Side-chain changes in a minibinder against a pectinesterase inhibitor domain protein

The target was a pectinesterase inhibitor domain-containing protein from the plant order Lamiales, and the sequence used may represent one domain of it. The site was a mostly helical surface rich in glutamate and aspartate, interspersed with uncharged and basic residues.

Target sequence: MITNQVSSSGIVRPSTKKYHASEYIQKSCKKTLYPDLCNKSLAKYSTKIKTNPKTLATAALLVAFNTTQSTYKILRNLSRNRALNPGEKEGLLECVEEVSDSVYELQKSFKELFFSRKGLKFELQMNDIQTWVSAALTDDDTCMDDFRASGRMNILVRGLVLRIARLSSIALSFINMYGV

The binder was a 70-residue minibinder that met this surface with two helices.

Starting sequence: DLRERLRRRIERGARILAWVIDRLASAIRALDPGDPISVERVQRARHRVVQQAEKFRRSVGRVVRRIARQ

Here is the predicted structure of the unmutated complex.
């Protein structure tokens, strides 16, 4: 299935959606630790972002928030599986709580960033946003520390959580660049 | 294993708390009561300490309760 994308202003609605990141997004993503993930995750926001650094940071944070929320739901459902051994279940329950905290922190970050304005309180707002996103990264890291051992469940959980940690890292990079 | 998880959470949480407390102390040292931005900087730093303390309490409490159920 091939996407049709009208450049500059319009979007053609294909039967299967694929997106290409704009030149602005590609150049911006090269400044992050994860350029490929950055491009893939932001491509569908190219029209909204254009060349606006606030919209870039906001979109990256929204992607991190939405993906972390989806990951929380997956982990929660996995934790209810009767086939889990006790060690897997305990680790997964702790990880569900860490990722839940990450969702909350990203939500607060997104709201603060979305309503932020250059002005007298801007530095204070950016400091809070940076702190919240850094805390979300720490929560994701804490979950991954609980799944250091090998095993199919551990590999699945670490893969899911590593991805959301990288999305939060990408968002933090753009937040830092915007807050200069 | 649970005891090791508890140790790691305490160490990580203590490090984060020390950082936010240091940022609050720094904001207080720079406090100018006649400058509303300076006052707000202290208030925001205080909120961050409260938030991280609550998170620390929840995180450690979850593991402690699991140990108690063993």
């Amino acid at each position: 299935m091939i996407t049709n994308q009208v450049s500059s202003s319009g979007i053609v609605r294909p039967s299967t959606k694929k997106y290409h990141a704009s030149e602005y997004i590609q150049k911006s993503c090269k400044k992050t630790l994860y350029p490929d993930l950055c491009n893939k995750s932001l491509a569908k926001y190219s029209t909204k972002i254009k060349t606006n650094p606030k919209t870039l940071a906001t979109a990256a944070l929204l992607v991190a928030f939405n993906t972390t929320q989806s990951t929380y739901k997956i982990l929660r459902n996995l934790s209810r599986n009767r086939a889990l051994n006790p060690g897997e279940k305990e680790g997964l329950l702790e990880c569900v709580e860490e990722v839940s905290d990450s969702v909350y922190e990203l939500q607060k970050s997104f709201k603060e960033l979305f309503f932020s304005r250059k002005g007298l309180k801007f530095e204070l707002q950016m400091n809070d946003i940076q702190t919240w996103v850094s805390a979300a990264l720490t929560d994701d890291d804490t979950c991954m520390d609980d799944f250091r051992a090998s095993g199919r469940m551990n590999i699945l959980v670490r893969g899911l959580v590593l991805r959301i940690a990288r999305l939060s890292s990408i968002a933090l990079s753009f937040i830092n660049m915007y807050g200069v | 294993d649970l005891r090791e998880r508890l140790r790691r959470r305490i160490e990580r949480g203590a490090r984060i708390l020390a950082w936010v407390i240091d940022r609050l102390a720094s904001a207080i040292r720079a406090l100018d009561p006649g400058d509303p931005i300076s006052v707000e900087r202290v208030q925001r730093a205080r909120h961050r300490v409260v938030q991280q303390a609550e998170k620390f309490r929840r995180s450690v409490g979850r593991v402690v309760r699991r140990i108690a159920r063993q």

All structures and binding effects described here were predicted by computation, and none was measured in a laboratory. Each design was compared with the parent sequence, meaning the best one up to that point. Mutations always refer to the binder.

The first design changed Glu40 to Pro in helix 2 and was predicted to impair binding. Glu40 had rested against the target's Lys121 and Leu124, forming a salt bridge with the lysine. With proline, the binder could not be placed reliably on the target. Proline removes the charge and tends to disrupt a helix, so either effect could have been responsible.

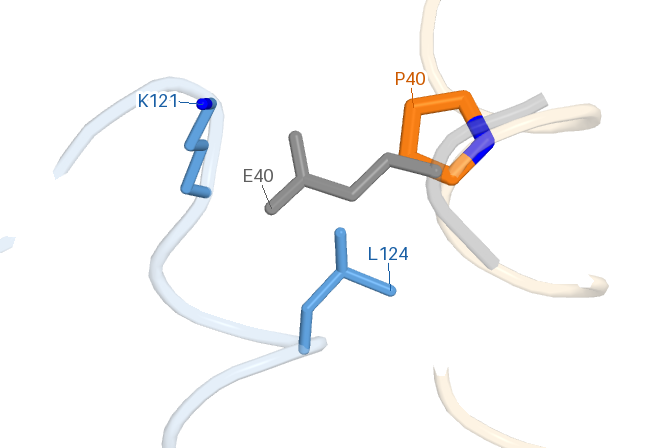
Glu40 to Pro near target Lys121 and Leu124, with the old side chain in gray, the new one in orange and the target's residues in blue. The close-ups each come from a single predicted structure, whose polar contacts are dashed; the discussion ignores those that don't recur across predictions.

With Ile37 to Trp, about a turn earlier in the same helix, predicted affinity decreased. The isoleucine had made a hydrophobic contact with Leu120, in a loop of the target, and the mutant gave no dependable model of the complex. Tryptophan is hydrophobic too, but its broad, rigid ring may have been a poor fit there.

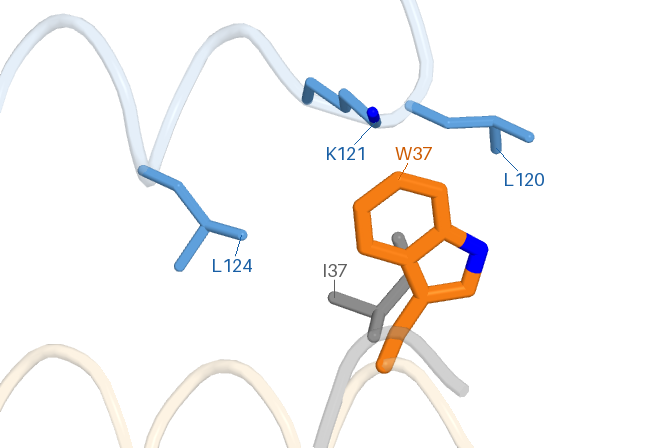
Ile37 to Trp, shown with target Leu120, Lys121 and Leu124.

Changing Glu40 to Gln was predicted to impair binding. Glutamine has nearly the shape of glutamate and is comfortable in a helix, but it cannot form a salt bridge with the target's Lys121. The binding arrangement again became uncertain, which suggested that the negative charge itself mattered.

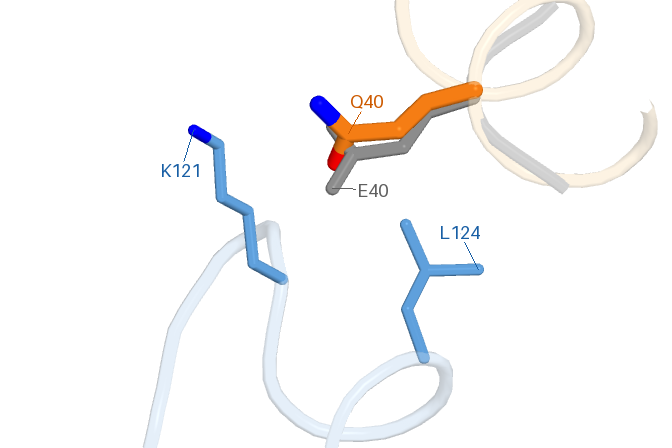
Glu40 to Gln beside Lys121 and Leu124 of the target.

Arg66 to Ala, near the end of helix 2, left predicted affinity about the same. The arginine had lain against the target's Glu90 and Glu94, with a hydrogen bond to the Glu90 backbone and a salt bridge to Glu94. Alanine only grazed Glu90, while the binder's Gln51 gained a hydrogen bond to target Trp132. The arginine's contacts seemed dispensable in this background, but the mutation offered no advantage and was not kept.

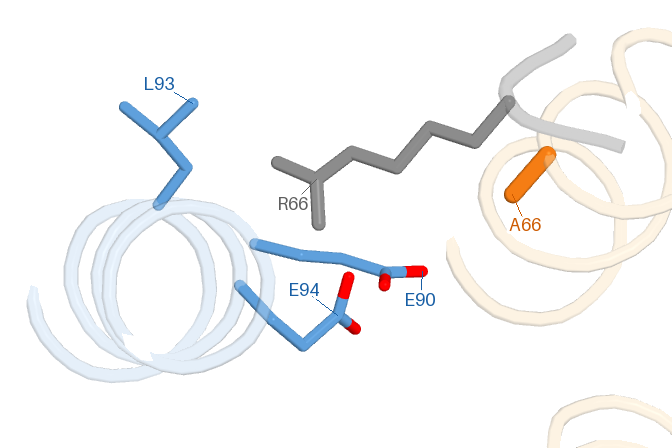
Arg66 to Ala, with target Glu90, Leu93 and Glu94.

Predicted affinity decreased when Ile37 was changed to Asn. A small polar amide replaced the hydrocarbon that had touched target Leu120, and no trustworthy bound structure emerged. Together with the tryptophan result, this hinted that the position preferred a hydrophobic side chain of moderate size. The starting sequence remained the parent.

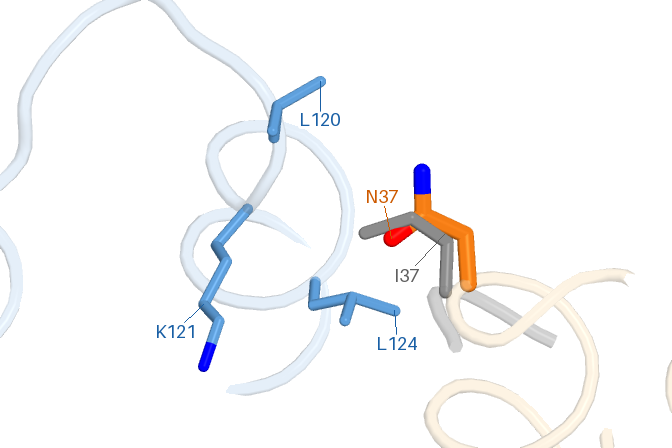
Ile37 to Asn near the target's Leu120, Lys121 and Leu124.

Arg5 to His, early in helix 1, was predicted to improve binding greatly. Arginine had formed a salt bridge with target Asp146, whereas histidine hydrogen-bonded to that residue and sat against both it and Asp145. Elsewhere, the binder's Gln51 and Ser59 gained hydrogen bonds to target Trp132 and Glu98, respectively, and its Arg66 exchanged a salt bridge with Glu94 for one with Asp146. The binder's Arg9 lost its bridge to Asp146, and Arg12 lost its packing against target Thr142.

The shorter side chain may have let both helices settle differently, which could explain how giving up a positive charge paid off on an acidic surface. This design became the parent sequence.

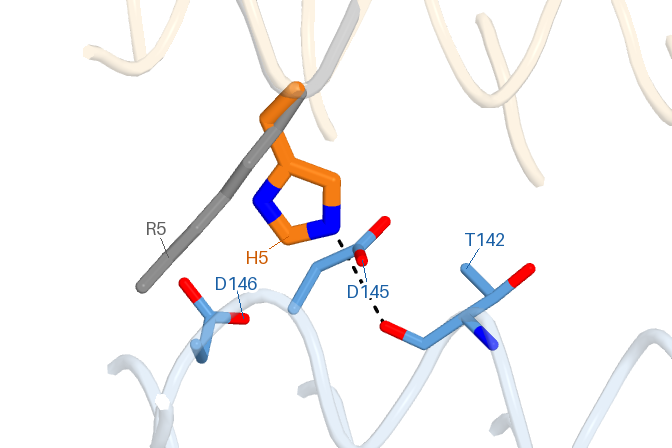
Arg5 to His, with the old binder laid onto the new pose beside target Thr142, Asp145 and Asp146.

Val63 to His, in helix 2, caused a large decrease in predicted affinity. Valine had made no consistent contact with the target, and histidine added a hydrogen bond to its Glu94. The binder's Arg9 also regained its bridge to target Asp146. However, the hydrogen bonds from binder His5 to Asp146 and from binder Ser59 to Glu98 disappeared, as did the packing of binder Arg62 against Glu94. Accommodating the ring apparently cost more than its hydrogen bond returned, and valine was retained.

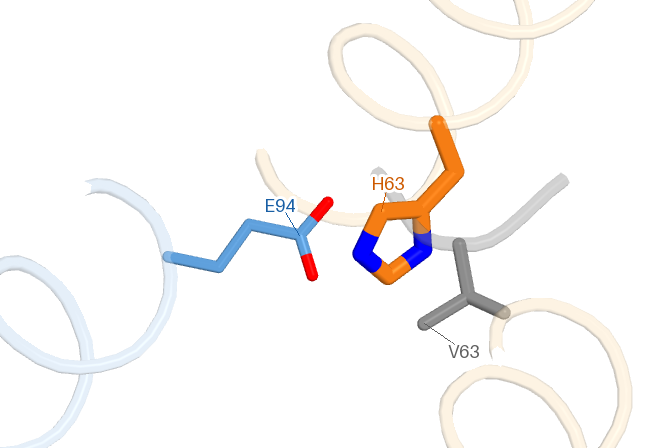
Val63 to His next to the target's Glu94.

The next design changed Ile16 to Phe in helix 1, and predicted affinity increased sharply. Isoleucine had touched target Thr138, while phenylalanine lay against Ser134 and Ala135. Such small side chains can leave room on a helix face for a flat ring, so better surface coverage was a plausible explanation. The binder's Trp19 also came into contact with target Thr131 and its Arg9 bridged to Asp146, although its Lys55 lost a hydrogen bond to the Ala135 backbone. Phe16 joined His5 in the parent sequence.

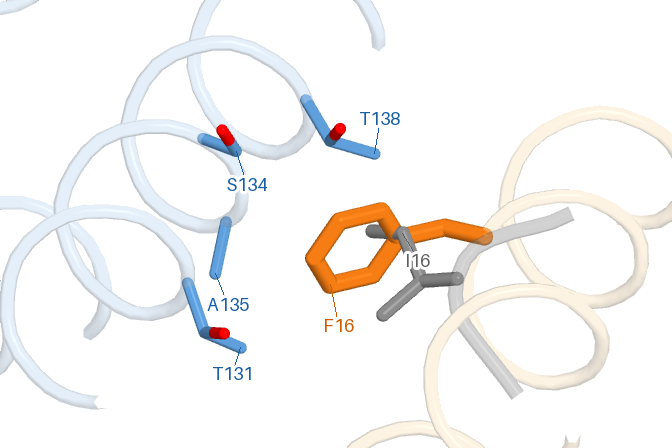
Ile16 to Phe among target Thr131, Ser134, Ala135 and Thr138.

Arg23 to Lys, farther along helix 1, made no appreciable difference to predicted binding. Arginine had no persistent partner in this parent, and lysine only brushed the target's Asn127 and Thr131. The exchange preserved the charge and altered little at the interface, and it was not carried forward.

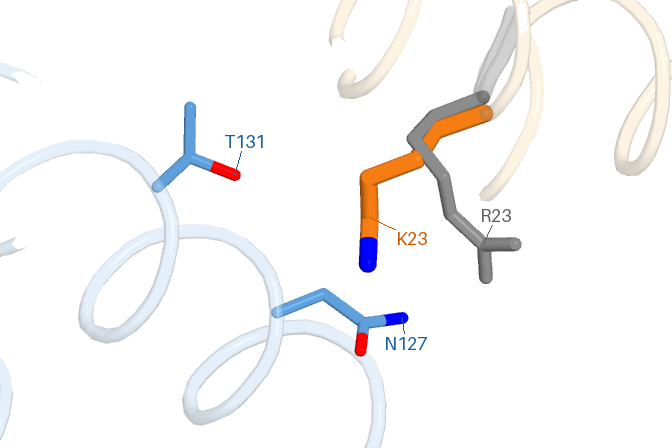
Arg23 to Lys, shown with target Asn127 and Thr131.

A design combining Ile37 to Ala, Arg62 to Lys and Arg66 to Glu was predicted to impair binding severely. In the parent, Ile37 had touched target Leu120, Arg62 had formed salt bridges with Glu94 and Glu98, and Arg66 with Glu90 and Asp146. The mutant's placement was too uncertain for its contacts to be read. A glutamate facing acidic residues could have been repelled, and alanine offered less hydrophobic surface, but no single mutation could be blamed.

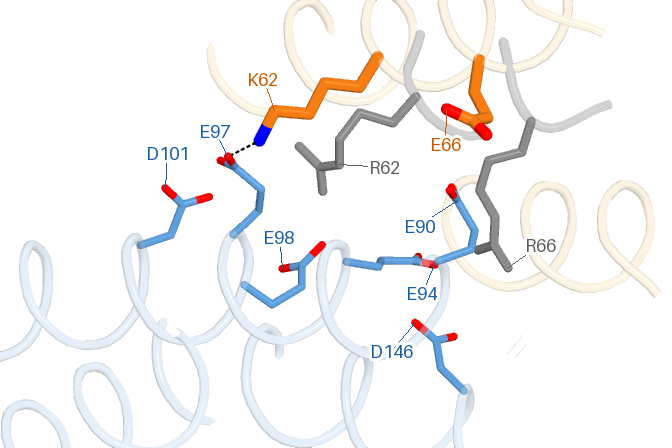
Arg62 to Lys and Arg66 to Glu, with target Glu90, Glu94, Glu97, Glu98, Asp101 and Asp146.

On its own, Arg62 to Gly decreased predicted affinity. The arginine had lain along the target's Glu94 and Glu97 while pairing with Glu94 and Glu98, and glycine kept only a marginal contact with Glu94. A new salt bridge from binder Arg58 to Glu97 evidently did not make up the difference. Glycine's flexibility may also have made the helix less stable.

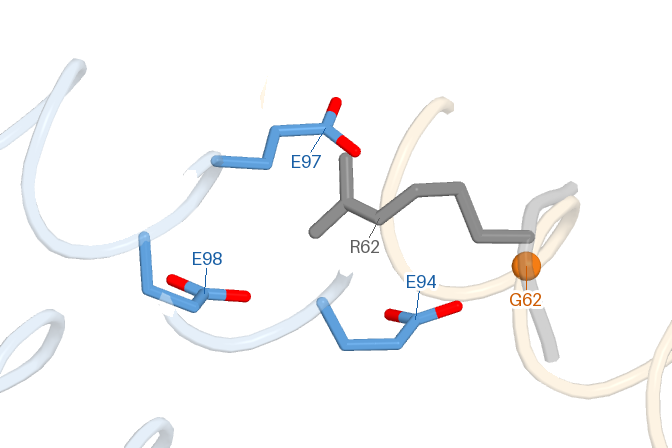
Arg62 to Gly near Glu94, Glu97 and Glu98 of the target.

Changing Arg44 to Leu in helix 2 was predicted to impair binding. Leucine still touched the target's Leu124 and lay against Asp128, but it could not reproduce arginine's salt bridges to Glu112 and Asp128. The binder's Arg48 also stopped packing against Asp128, and its Gln51 lost the hydrogen bond to Trp132. Although binder Trp19 and Arg23 gained contacts with target Ser134 and Asn127, respectively, the lost charge pairing probably weighed more.

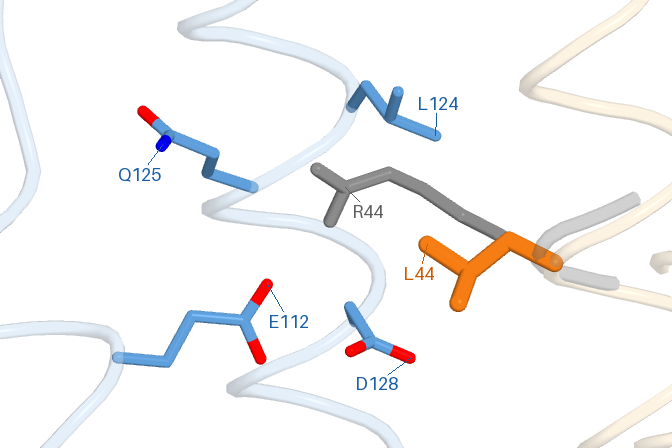
Arg44 to Leu, with target Glu112, Leu124, Gln125 and Asp128.

Predicted affinity decreased steeply with Arg66 to His. Histidine stayed against target Glu90 but gave up the salt bridges to Glu90 and Asp146 and the contact with Glu94. Nearby, binder Arg62 switched a salt bridge from Glu94 to Glu97, and farther away binder Arg48 lost its packing against Asp128.

Since alanine had been tolerated here, arginine was not a fixed requirement. The alanine design, however, preceded His5 and Phe16, and Arg66 had not yet reached Asp146. The position may have become more important as the interface shifted, or the histidine ring may have carried a penalty of its own.

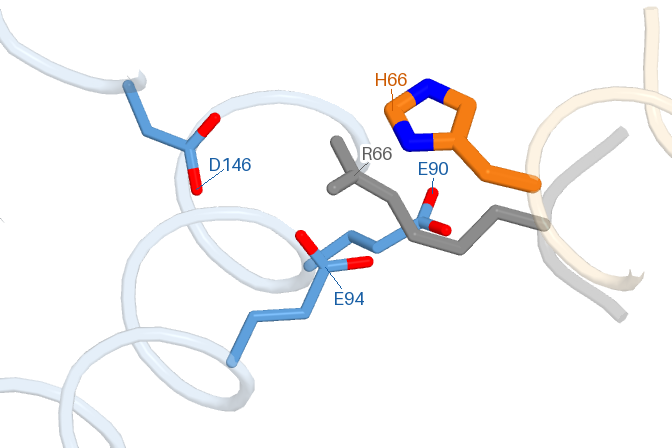
Arg66 to His beside the target's Glu90, Glu94 and Asp146.

Glu40 to Met was predicted to impair binding, so the parent still carried only His5 and Phe16 as changes. Methionine preserved the packing against target Lys121 and Leu124 and lost just the salt bridge to Lys121. Proline, glutamine and methionine differ widely, yet all lack the negative charge, which made that bridge the simplest common explanation.

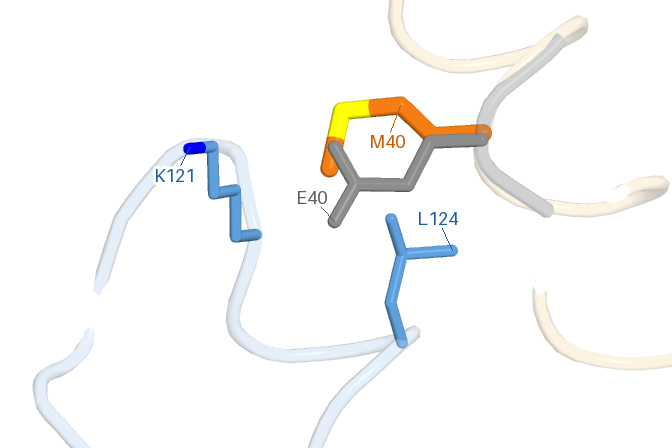
Glu40 to Met, shown with target Lys121 and Leu124.

Gln51 to Glu, in the middle of helix 2, increased predicted affinity. Glutamate kept the hydrogen bond that glutamine had made to target Trp132 and added a salt bridge to Lys108. The gain probably came from matching a local positive charge with almost no change in shape, even though the site as a whole was acidic. Glu51 was added to the parent sequence.

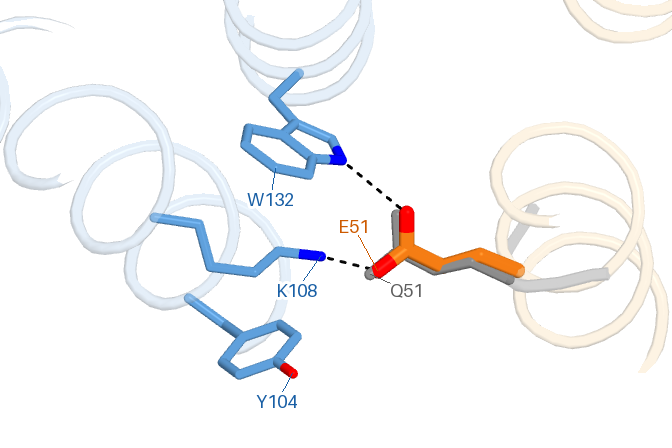
Gln51 to Glu near target Tyr104, Lys108 and Trp132.

Made together, His5 to Met, Arg41 to Gly and Val63 to Lys were predicted to improve binding. Methionine rested against target Asp146 in place of histidine's hydrogen bond. Glycine gave up arginine's salt bridge with target Glu123 and most of its contact with Leu124. Where valine had scarcely reached target Glu94, lysine lay against it and formed salt bridges with both Glu94 and Asp146. The binder's Arg12 gained a bridge to Asp141, and its Arg66 gained one to Glu94 as Arg62 lost its own.

A flexible, charged lysine plausibly suited this acidic patch better than histidine had at position 63. None of these mutations was tested alone, though, so the credit belonged to the set, and all three entered the parent sequence.

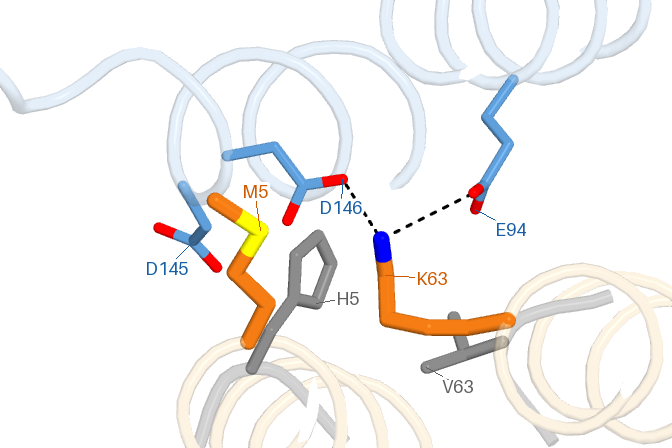
Val63 to Lys and His5 to Met, with target Glu94, Asp145 and Asp146.

With Arg23 to Glu, predicted affinity decreased greatly. In this parent, unlike the one used for the lysine design, Arg23 hydrogen-bonded to the target's Asn127, including its backbone, and to Gln130 and Thr131. Glutamate made no lasting contact. Along helix 1, Met5 lost its contact with target Asp146, Arg8 its hydrogen bond to the Asp145 backbone and Arg9 its bridge to Glu94, while Arg12 gained a hydrogen bond to Thr142. Given the earlier tolerance of lysine, the position seemed to favor a long, positive hydrogen-bond donor, and arginine stayed.

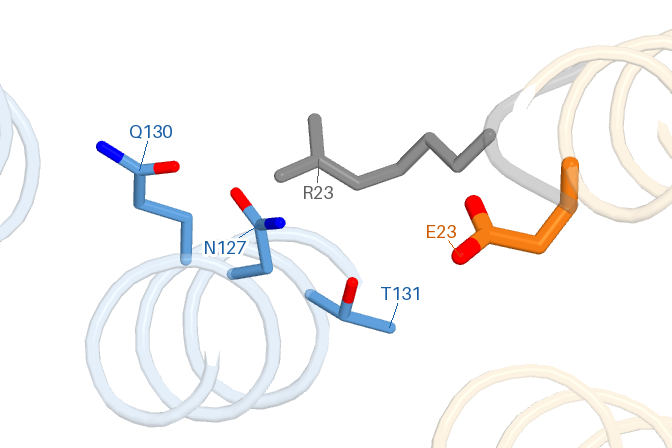
Arg23 to Glu beside the target's Asn127, Gln130 and Thr131.

The best design overall differed from the start by Arg5 to Met, Ile16 to Phe, Arg41 to Gly, Gln51 to Glu and Val63 to Lys. Its predicted binding was far better than that of the starting sequence, and its interface was modelled with confidence.

Final sequence: DLREMLRRRIERGARFLAWVIDRLASAIRALDPGDPISVEGVQRARHRVVEQAEKFRRSVGRKVRRIARQ

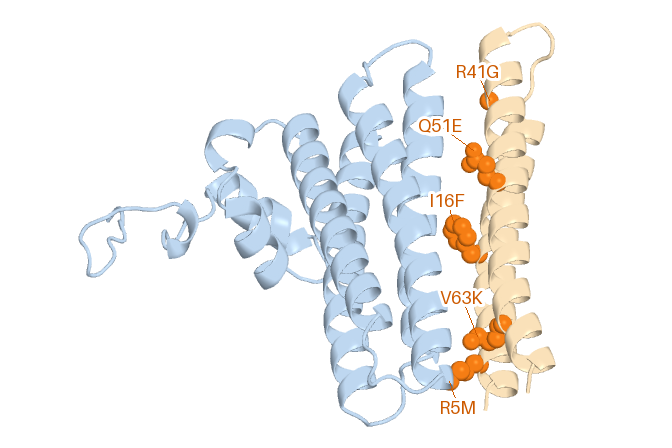
The whole final complex, with the target in pale blue, the binder in pale orange and the side chains that differ from the start as orange spheres.

Taken together, the predictions favored long, positive side chains facing the target's acids. Binder Arg44 served target Glu112 and Asp128, while Arg62, Lys63 and Arg66 covered the patch formed by Glu90, Glu94, Glu98 and Asp146. Binder Arg9, Arg12, Arg48 and Lys55 made further salt bridges but were never varied. Opposite the target's Lys121 and Lys108 the preference reversed, with glutamate favored at binder positions 40 and 51. The models also favored an aromatic ring at position 16 over target Ser134 and Ala135, isoleucine at 37, and a positive hydrogen-bond donor at 23. At position 5, histidine did much better than arginine, while methionine, like Gly41 and Lys63, was supported only in combination.

The predictions argued against removing the charge at 40, 44 or 62, reversing it at 23, putting a very bulky or a polar residue at 37, and using histidine at 63 or 66. They also favored rechecking a position whenever the parent changed, since the contacts at 23 and 66 shifted as mutations accumulated elsewhere.